The surface this nanobody covers on ribosomal RNA large subunit methyltransferase H from Prochlorococcus marinus is made of helix faces, short strands and the loops between them. It mixes hydrophobic side chains with polar and charged ones.

Target sequence: MLQSNRLAIYAIGKIKKLWIRDGINQYKKRMPELIINELKTFNLNNLRSNNNIIICLSEEGKQFNSVELCSLLLNFKNKKINFLIGDTDGVSSDIKEKSDLVLSLSPLTFPHELARLILIEQIYRAISISNNSPYHRS

Starting nanobody sequence: EVQLQASGGGLVQPGGSLRLSCAASGITVSGALTSWYRQAPGKQREVVATIFIRGNTLYQDSVEGRFTISRDMAKNTVYLQMNSLKPEDTAVYFCNAFDFSDRIRQYWGQGTQVTVSS

Modelled complex:
């Protein structure tokens, strides 16, 4: 069973659009232990430890559906999982190379603020799938 | 058909070494995230080592420094070198792969018994 206290989102930049911020906050309320940190730059030395997994989001990453994401995250249920998501410019190739996995949210291109909202929704959906919650209809 | 064939288990004394092999067919180890799991009697299955597609590795704290996961692309095989074995390492060991070549798909191999006893 996935637990939100083992999951974190590290994102470059602040959300400026109020409707996206409100959307993110509504999912955050459902996952009060989920860590969401807004950074100026990524420092992998601060994010890496023996007990965590770094998953970078990039358009170049491997695509997945929601059940596949849940299965992948459950494989590492005893680890902390840190999602990295960039701003308009994405994440650098150095960050992608040093990440454990590079995943893509969609074959479509999204504005970075919308991509962040999509990410938190998919995390909530994966937790719901792992708990057999009716939020996900399969 | 995808198959993961685990082998190399056996009986060994404390302090000894074993090398487990996971031979893959139907997928390539270069396109997969491969893990070794173990399950001791009465316990849940747990991941002990992972090798990611990029080749970086991750270990459970209790085995780090003693176990080494590696792969041989030519033989399409993933290995777990287990050194300095302890009785608490006694378990059935399974290999697992997430194939990333098309969609993310998970496969399990059959287990191989490792017994560490004096």
């Amino acid at each position: 069973m996935l637990q939100s206290n083992r999951l974190a989102i590290y994102a470059i930049g602040k959300i400026k659009k109020l409707w996206i911020r409100d959307g993110i906050n509504q999912y955050k309320k459902r996952m009060p232990e989920l860590i969401i940190n807004e950074l100026k730059t990524f420092n992998l030395n601060n994010l890496r430890s023996n007990n965590n997994i770094i998953i970078c989001l990039s358009e170049e990453g491997k695509q997945f559906n929601s059940v596949e994401l849940c299965s992948l995250l459950l494989n590492f249920k005893n680890k902390k999982i840190n999602f990295l998501i960039g701003d308009t410019d994405g994440v650098s190739s150095d960050i992608k190379e040093k990440s454990d996995l590079v995943l893509s949210l969609s074959p479509l291109t999204f504005p970075h603020e919308l991509a962040r909202l999509i990410l938190i929704e998919q995390i909530y959906r994966a937790i719901s799938i792992s708990n057999n919650s009716p939020y996900h209809r399969s | 058909e995808v198959q993961l064939q685990a082998s190399g288990g056996g009986l060994v004394q404390p302090g000894g070494s074993l090398r487990l092999s996971c031979a893959a067919s139907g997928i390539t180890v270069s396109g997969a995230l491969t893990s070794w799991y173990r399950q001791a009697p009465g316990k849940q299955r747990e991941v002990v080592a992972t090798i990611f597609i990029r080749g970086n590795t991750l270990y459970q704290d209790s085995v780090e420094g003693r176990f080494t996961i590696s792969r041989d692309m030519a033989k399409n095989t993933v290995y777990l070198q287990m050194n300095s074995l302890k009785p608490e390492d006694t378990a059935v060991y399974f290999c697992n792969a997430f194939d990333f070549s098309d969609r993310i798909r998970q496969y399990w191999g059959q287990g191989t018994q490792v017994t560490v006893s004096s």

Residues are numbered sequentially along each chain, without an antibody numbering scheme. All structures and binding effects described here come from computation, and none has been measured.

In the starting model, the nanobody's CDR1 and CDR2 lie against target F76 and L101, and CDR2 also reaches D100 and E97. CDR3 runs from the target helix carrying E68, S71, L72 and N75 to the loop at K62. This design is the current lead at the outset.

Substituting I to T at position 53, in CDR2, is predicted to stabilize the complex. Neither side chain makes a steady contact with the target, and binder R103 and I104 lose their packing against target E68, so the contacts do not explain the gain. A small polar residue may simply suit this loop better. T53 is carried forward.

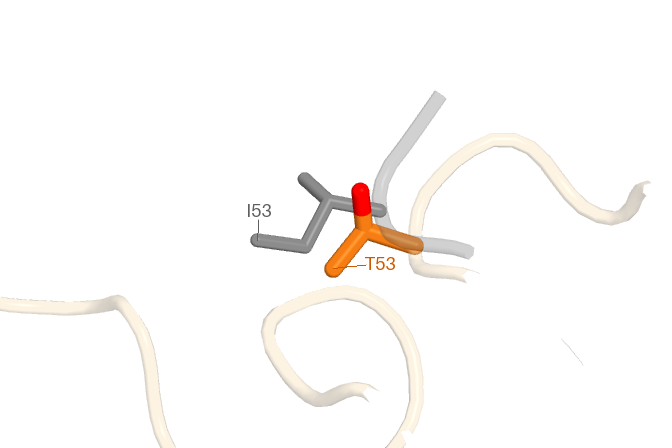
The I to T substitution at position 53, with the old side chain gray and the new one orange; target residues are blue in these close-ups, but none is near enough to appear here. The close-ups each come from a single predicted structure, whose polar contacts are dashed; only those that persist from model to model count as bonds in the text.

With F to G at position 98, in CDR3, computed binding goes down sharply. In the current lead, the F98 ring rests on target S71, L72 and N75. Glycine removes that cover and makes the backbone more flexible, and the nanobody can no longer be placed reliably. The ring appears to be an anchor, and it stays.

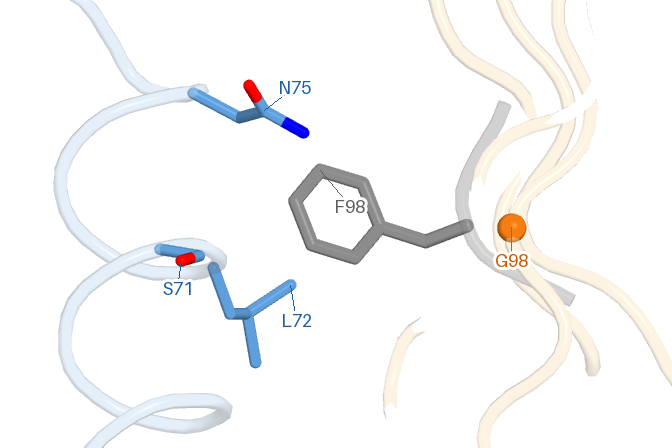
F to G at position 98, beside target S71, L72 and N75.

The design with S to H at position 101, also in CDR3, is predicted to bind worse. S101 hydrogen bonds to target K62 through its backbone, while the histidine design has no dependable binding mode. Histidine has the same backbone atoms, so its bulk may be disturbing the loop. Serine is retained.

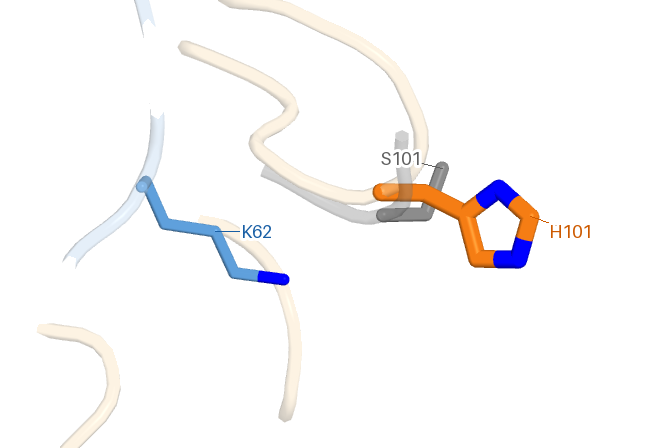
S to H at position 101, near target K62.

For F to L at position 52, in CDR2, the predicted effect is positive. The phenylalanine touches target I53, F76, D100 and L101, whereas leucine keeps only F76 and D100. Nearby, binder T50 trades packing on F76 for a hydrogen bond to N75, binder L58 moves onto F76, and framework Y37 loses its packing on N75. A smaller hydrophobic side chain plausibly lets its neighbours settle around F76. L52 joins the current lead.

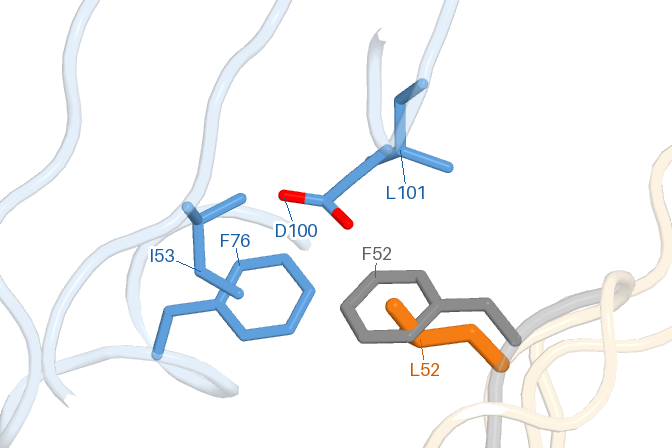
F to L at position 52, among target I53, F76, D100 and L101.

Combining N to S at position 56, F to M at position 98 and R to P at position 103 is predicted to destabilize the complex severely. These substitutions replace CDR2's hydrogen-bond partner for target D100, the CDR3 ring on the helix and the CDR3 arginine paired with target E68. No credible docked structure emerges, and the loss cannot be assigned to any one change. None is kept.

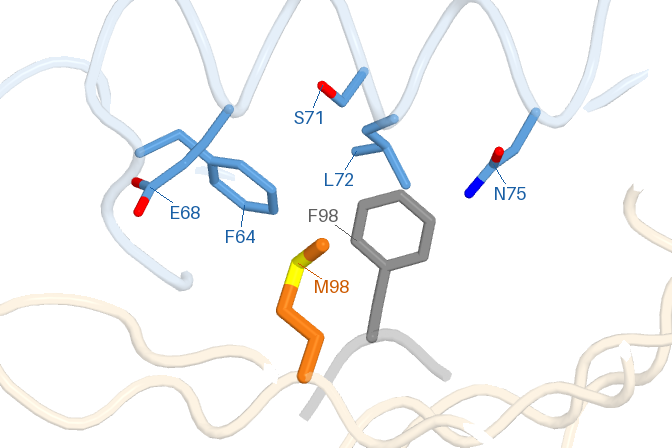
F to M at position 98, with target F64, E68, S71, L72 and N75.

Computed binding goes down with R to K at position 103 alone. Lysine keeps the positive charge but loses the salt bridge to target E68 and finds no lasting contact of its own. New packing of binder I104 on target Q63 does not appear to compensate. Charge alone seems insufficient here, perhaps because lysine is shorter and lacks arginine's broad hydrogen-bonding group. The current lead is unchanged.

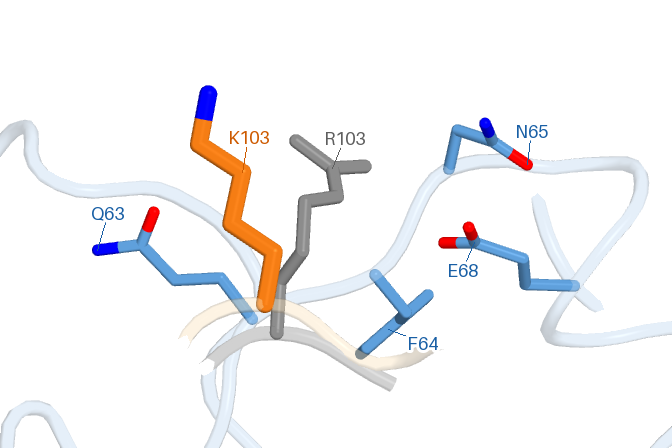
R to K at position 103, near target Q63, F64, N65 and E68.

A design with N to S at position 56, D to E at position 102 and R to L at position 103 is predicted to bind much worse. Binder D102, in CDR3, only grazes target K62, but the other two substitutions replace the polar groups that engage target D100 and E68. The model gives no trustworthy arrangement of the chains. Weakening both links could account for that, though their effects are not separated. The design is set aside.

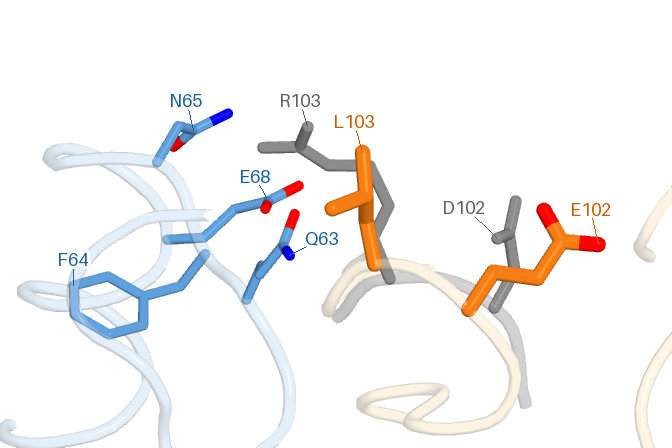
R to L at position 103 and D to E at position 102, with target Q63, F64, N65 and E68.

The predicted effect of F to P at position 100, in CDR3, is strongly negative. F100 lies against target K62 and L101 and makes a backbone hydrogen bond to K62. Proline has no aromatic ring or backbone NH, and it restricts the loop's shape. Any of these could explain why the placement of the nanobody becomes uncertain. F100 stays.

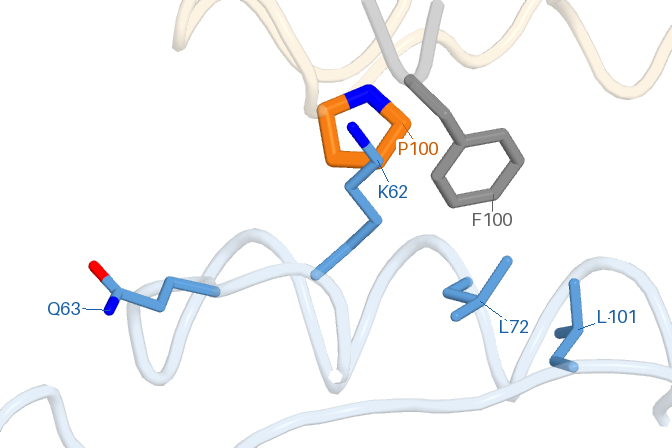
F to P at position 100, laid onto the earlier design's pose with target K62, Q63, L72 and L101.

With L to V at position 33, N to K at position 96 and F to A at position 98, the modelled interface deteriorates greatly. In the current lead, CDR1's L33 contacts target F76, CDR3's N96 just brushes N75, and F98 covers the helix. The new design has no well-defined binding mode. Losing the ring could be enough, given the glycine result, but the other substitutions may contribute. All are dropped.

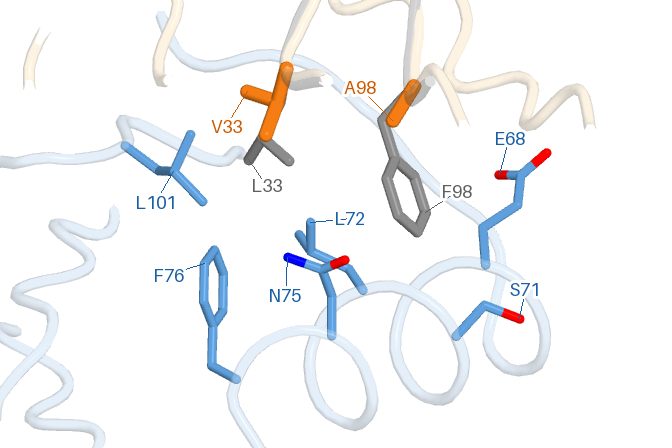
L to V at position 33 and F to A at position 98, laid onto the earlier design's pose with target E68, S71, L72, N75, F76 and L101.

Substituting F to I at position 98 is predicted to destabilize the complex greatly. Isoleucine is hydrophobic too, yet the model cannot settle on a position for the nanobody. A branched aliphatic side chain seems a poor replacement for a flat ring across target S71, L72 and N75. Phenylalanine remains.

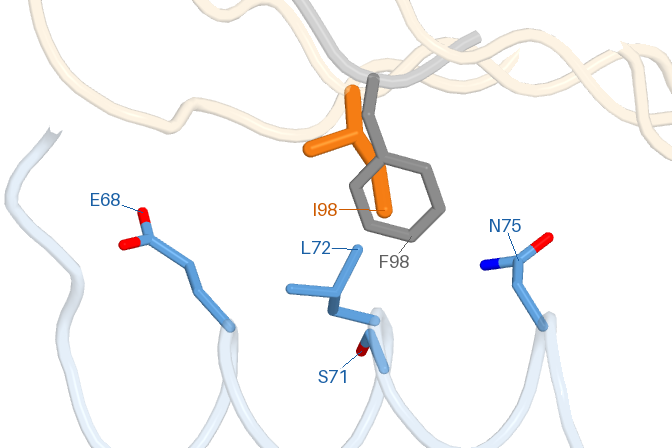
F to I at position 98, facing target E68, S71, L72 and N75.

With N to R at position 56, in CDR2, computed binding goes up sharply. Asparagine offers a hydrogen bond to target D100. Arginine forms a salt bridge with it and also hydrogen bonds to the backbone of target S49 and N52. Its length and positive tip appear well suited to spanning an acidic side chain and nearby carbonyls, enough to outweigh the proximity of like-charged target R48 and the loss of binder I104's packing on K62. R56 enters the current lead.

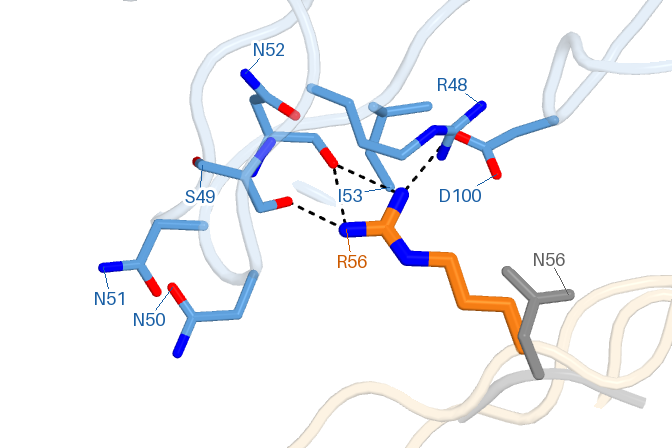
N to R at position 56, with target R48, S49, N50, N51, N52, I53 and D100.

R to Y at position 103 leaves computed binding essentially unchanged. The salt bridge to target E68 disappears, but tyrosine lies against Q63, F64 and N65 and hydrogen bonds to the backbone of F64 and N65. Elsewhere, binder R56 gains a bond to the target N50 backbone, F100 reaches L72, and L58 packs on K79 as Y59 loses its backbone bond to that residue. Unlike lysine, tyrosine seems to replace what it gives up. The current lead keeps arginine.

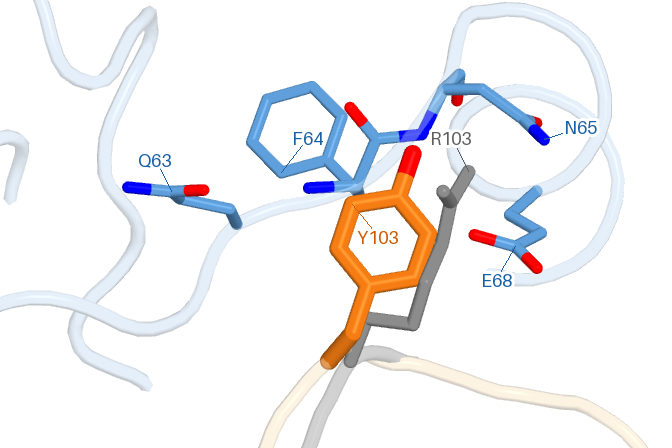
R to Y at position 103, beside target Q63, F64, N65 and E68.

The modelled interface improves with G to D at position 31, R to K at position 54 and R to Y at position 103 together. Position 31, in CDR1, has no persistent target contact before or after. In CDR2, K54 preserves the arginine's hydrogen bonds to the backbone of target K96, E97 and S99, but not its packing on E97. Y103 again exchanges the E68 salt bridge for contacts along Q63 to N65, and binder I104 returns to target K62. Since tyrosine alone was neutral, the gain probably involves D31, K54 or the combination, though the contacts do not say which. All three are carried forward.

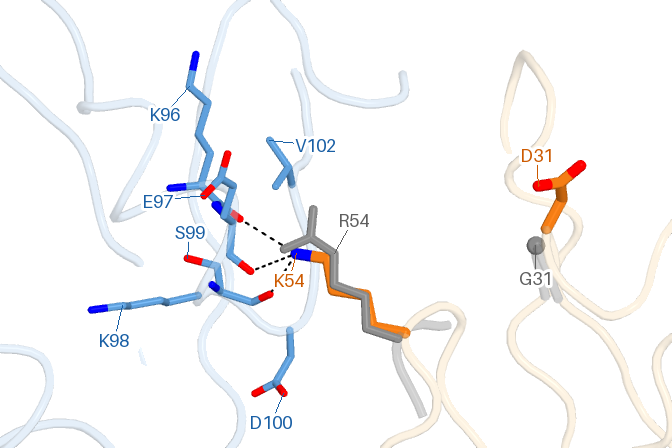
R to K at position 54 and G to D at position 31, with target K96, E97, K98, S99, D100 and V102.

A design with L to G at position 52, R to N at position 56 and F to R at position 100 is predicted to bind far worse. It removes the leucine on target F76, the arginine paired with D100 and the ring against K62, L72 and L101, and it yields no reliable complex. Position 56 has already favored arginine over asparagine, and a positive charge beside target K62 may add to the cost, but the individual shares are unknown. The current lead stands.

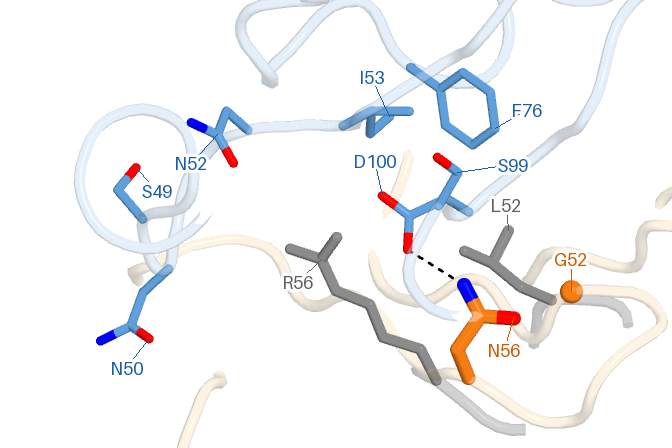
R to N at position 56 and L to G at position 52, with target S49, N50, N52, I53, F76, S99 and D100.

For L to F at position 33, in CDR1, the predicted effect is large and negative. Leucine touches only target F76, while phenylalanine also reaches L72, D100 and L101. Binder T53 gains a bond to the D100 backbone as well. However, binder S35 and T50 lose their hydrogen bonds to target N75, and R56 loses its bond to the N50 backbone and presses against R48. The larger ring probably pushes the interface out of alignment, so more contact does not mean a better fit. L33 is retained.

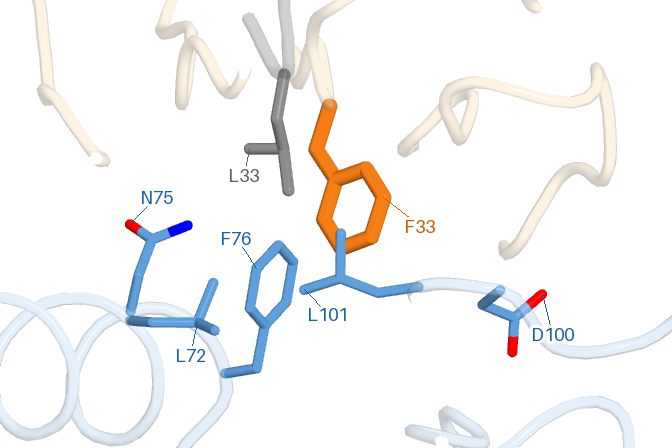
L to F at position 33, among target L72, N75, F76, D100 and L101.

Computed binding goes down steeply with S to N at position 35, F to H at position 100 and S to T at position 101. In CDR1, N35 still hydrogen bonds to target N75, and H100 and T101 keep the backbone bonds to K62. What disappears is packing: H100 no longer reaches target L72 or L101, and binder I104 leaves Q63 and F64. Lost hydrophobic contact is a plausible cause, although no substitution is isolated. None is adopted.

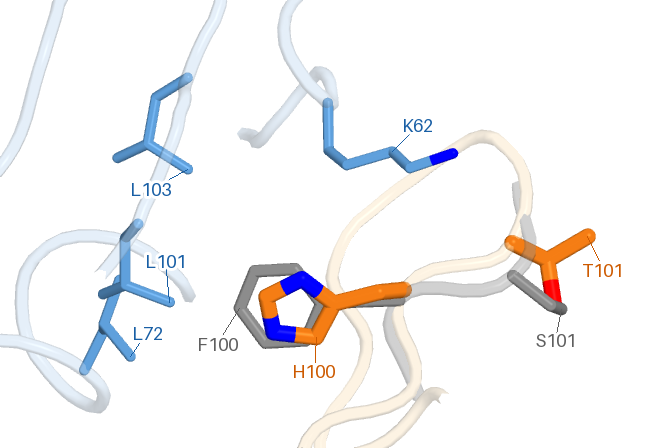
F to H at position 100 and S to T at position 101, with target K62, L72, L101 and L103.

The design with F to H at position 98 is predicted to bind about as well as the current lead. Histidine keeps the packing on target S71 and L72 and adds hydrogen bonds to S71 and the L72 backbone. It gives up the packing on N75, and binder T50 loses its bond to N75. Set beside glycine and isoleucine, this suggests that the site needs a flat ring, which can be polar. F98 stays.

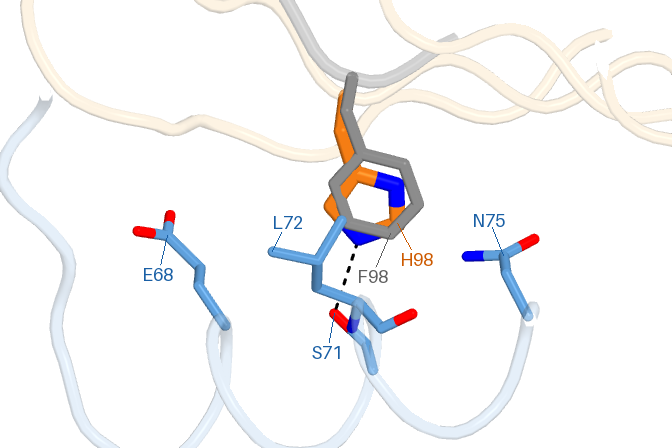
F to H at position 98, against target E68, S71, L72 and N75.

The best design overall carries D31, L52, T53, K54, R56 and Y103. It is predicted to bind far better than the starting nanobody, and its interface is modelled with confidence.

Final nanobody sequence: EVQLQASGGGLVQPGGSLRLSCAASGITVSDALTSWYRQAPGKQREVVATILTKGRTLYQDSVEGRFTISRDMAKNTVYLQMNSLKPEDTAVYFCNAFDFSDYIRQYWGQGTQVTVSS

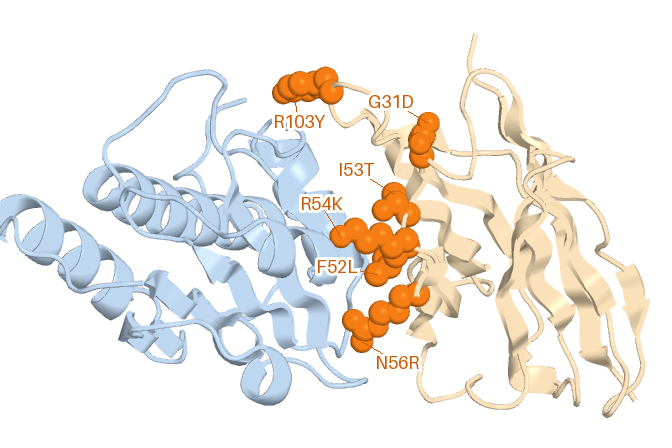
The whole final complex, with the target pale blue, the nanobody pale orange and the side chains that differ from the start shown as orange spheres.

For this target, the predictions favor aromatic side chains in CDR3: phenylalanine or histidine at binder position 98 over target S71 and L72, and phenylalanine at 100 against K62, L72 and L101. In CDR2 they favor arginine at 56, which pairs with target D100 and reaches the backbone from S49 to N52, and which gives the largest predicted gain of any single substitution. Around target F76, leucine is preferred to phenylalanine at both 33 and 52.

The favored design also keeps binder S35, Y37 and T50 hydrogen bonded to target N75, a small serine at 101, threonine at 53 and a basic side chain at 54 facing the backbone of K96, E97 and S99. Position 103 can use either arginine toward target E68 or tyrosine along Q63 to N65. The predictions argue against losing the ring at 98, proline at 100, histidine at 101, lysine at 103, and added bulk at 33 that comes at the expense of the hydrogen bonds to N75.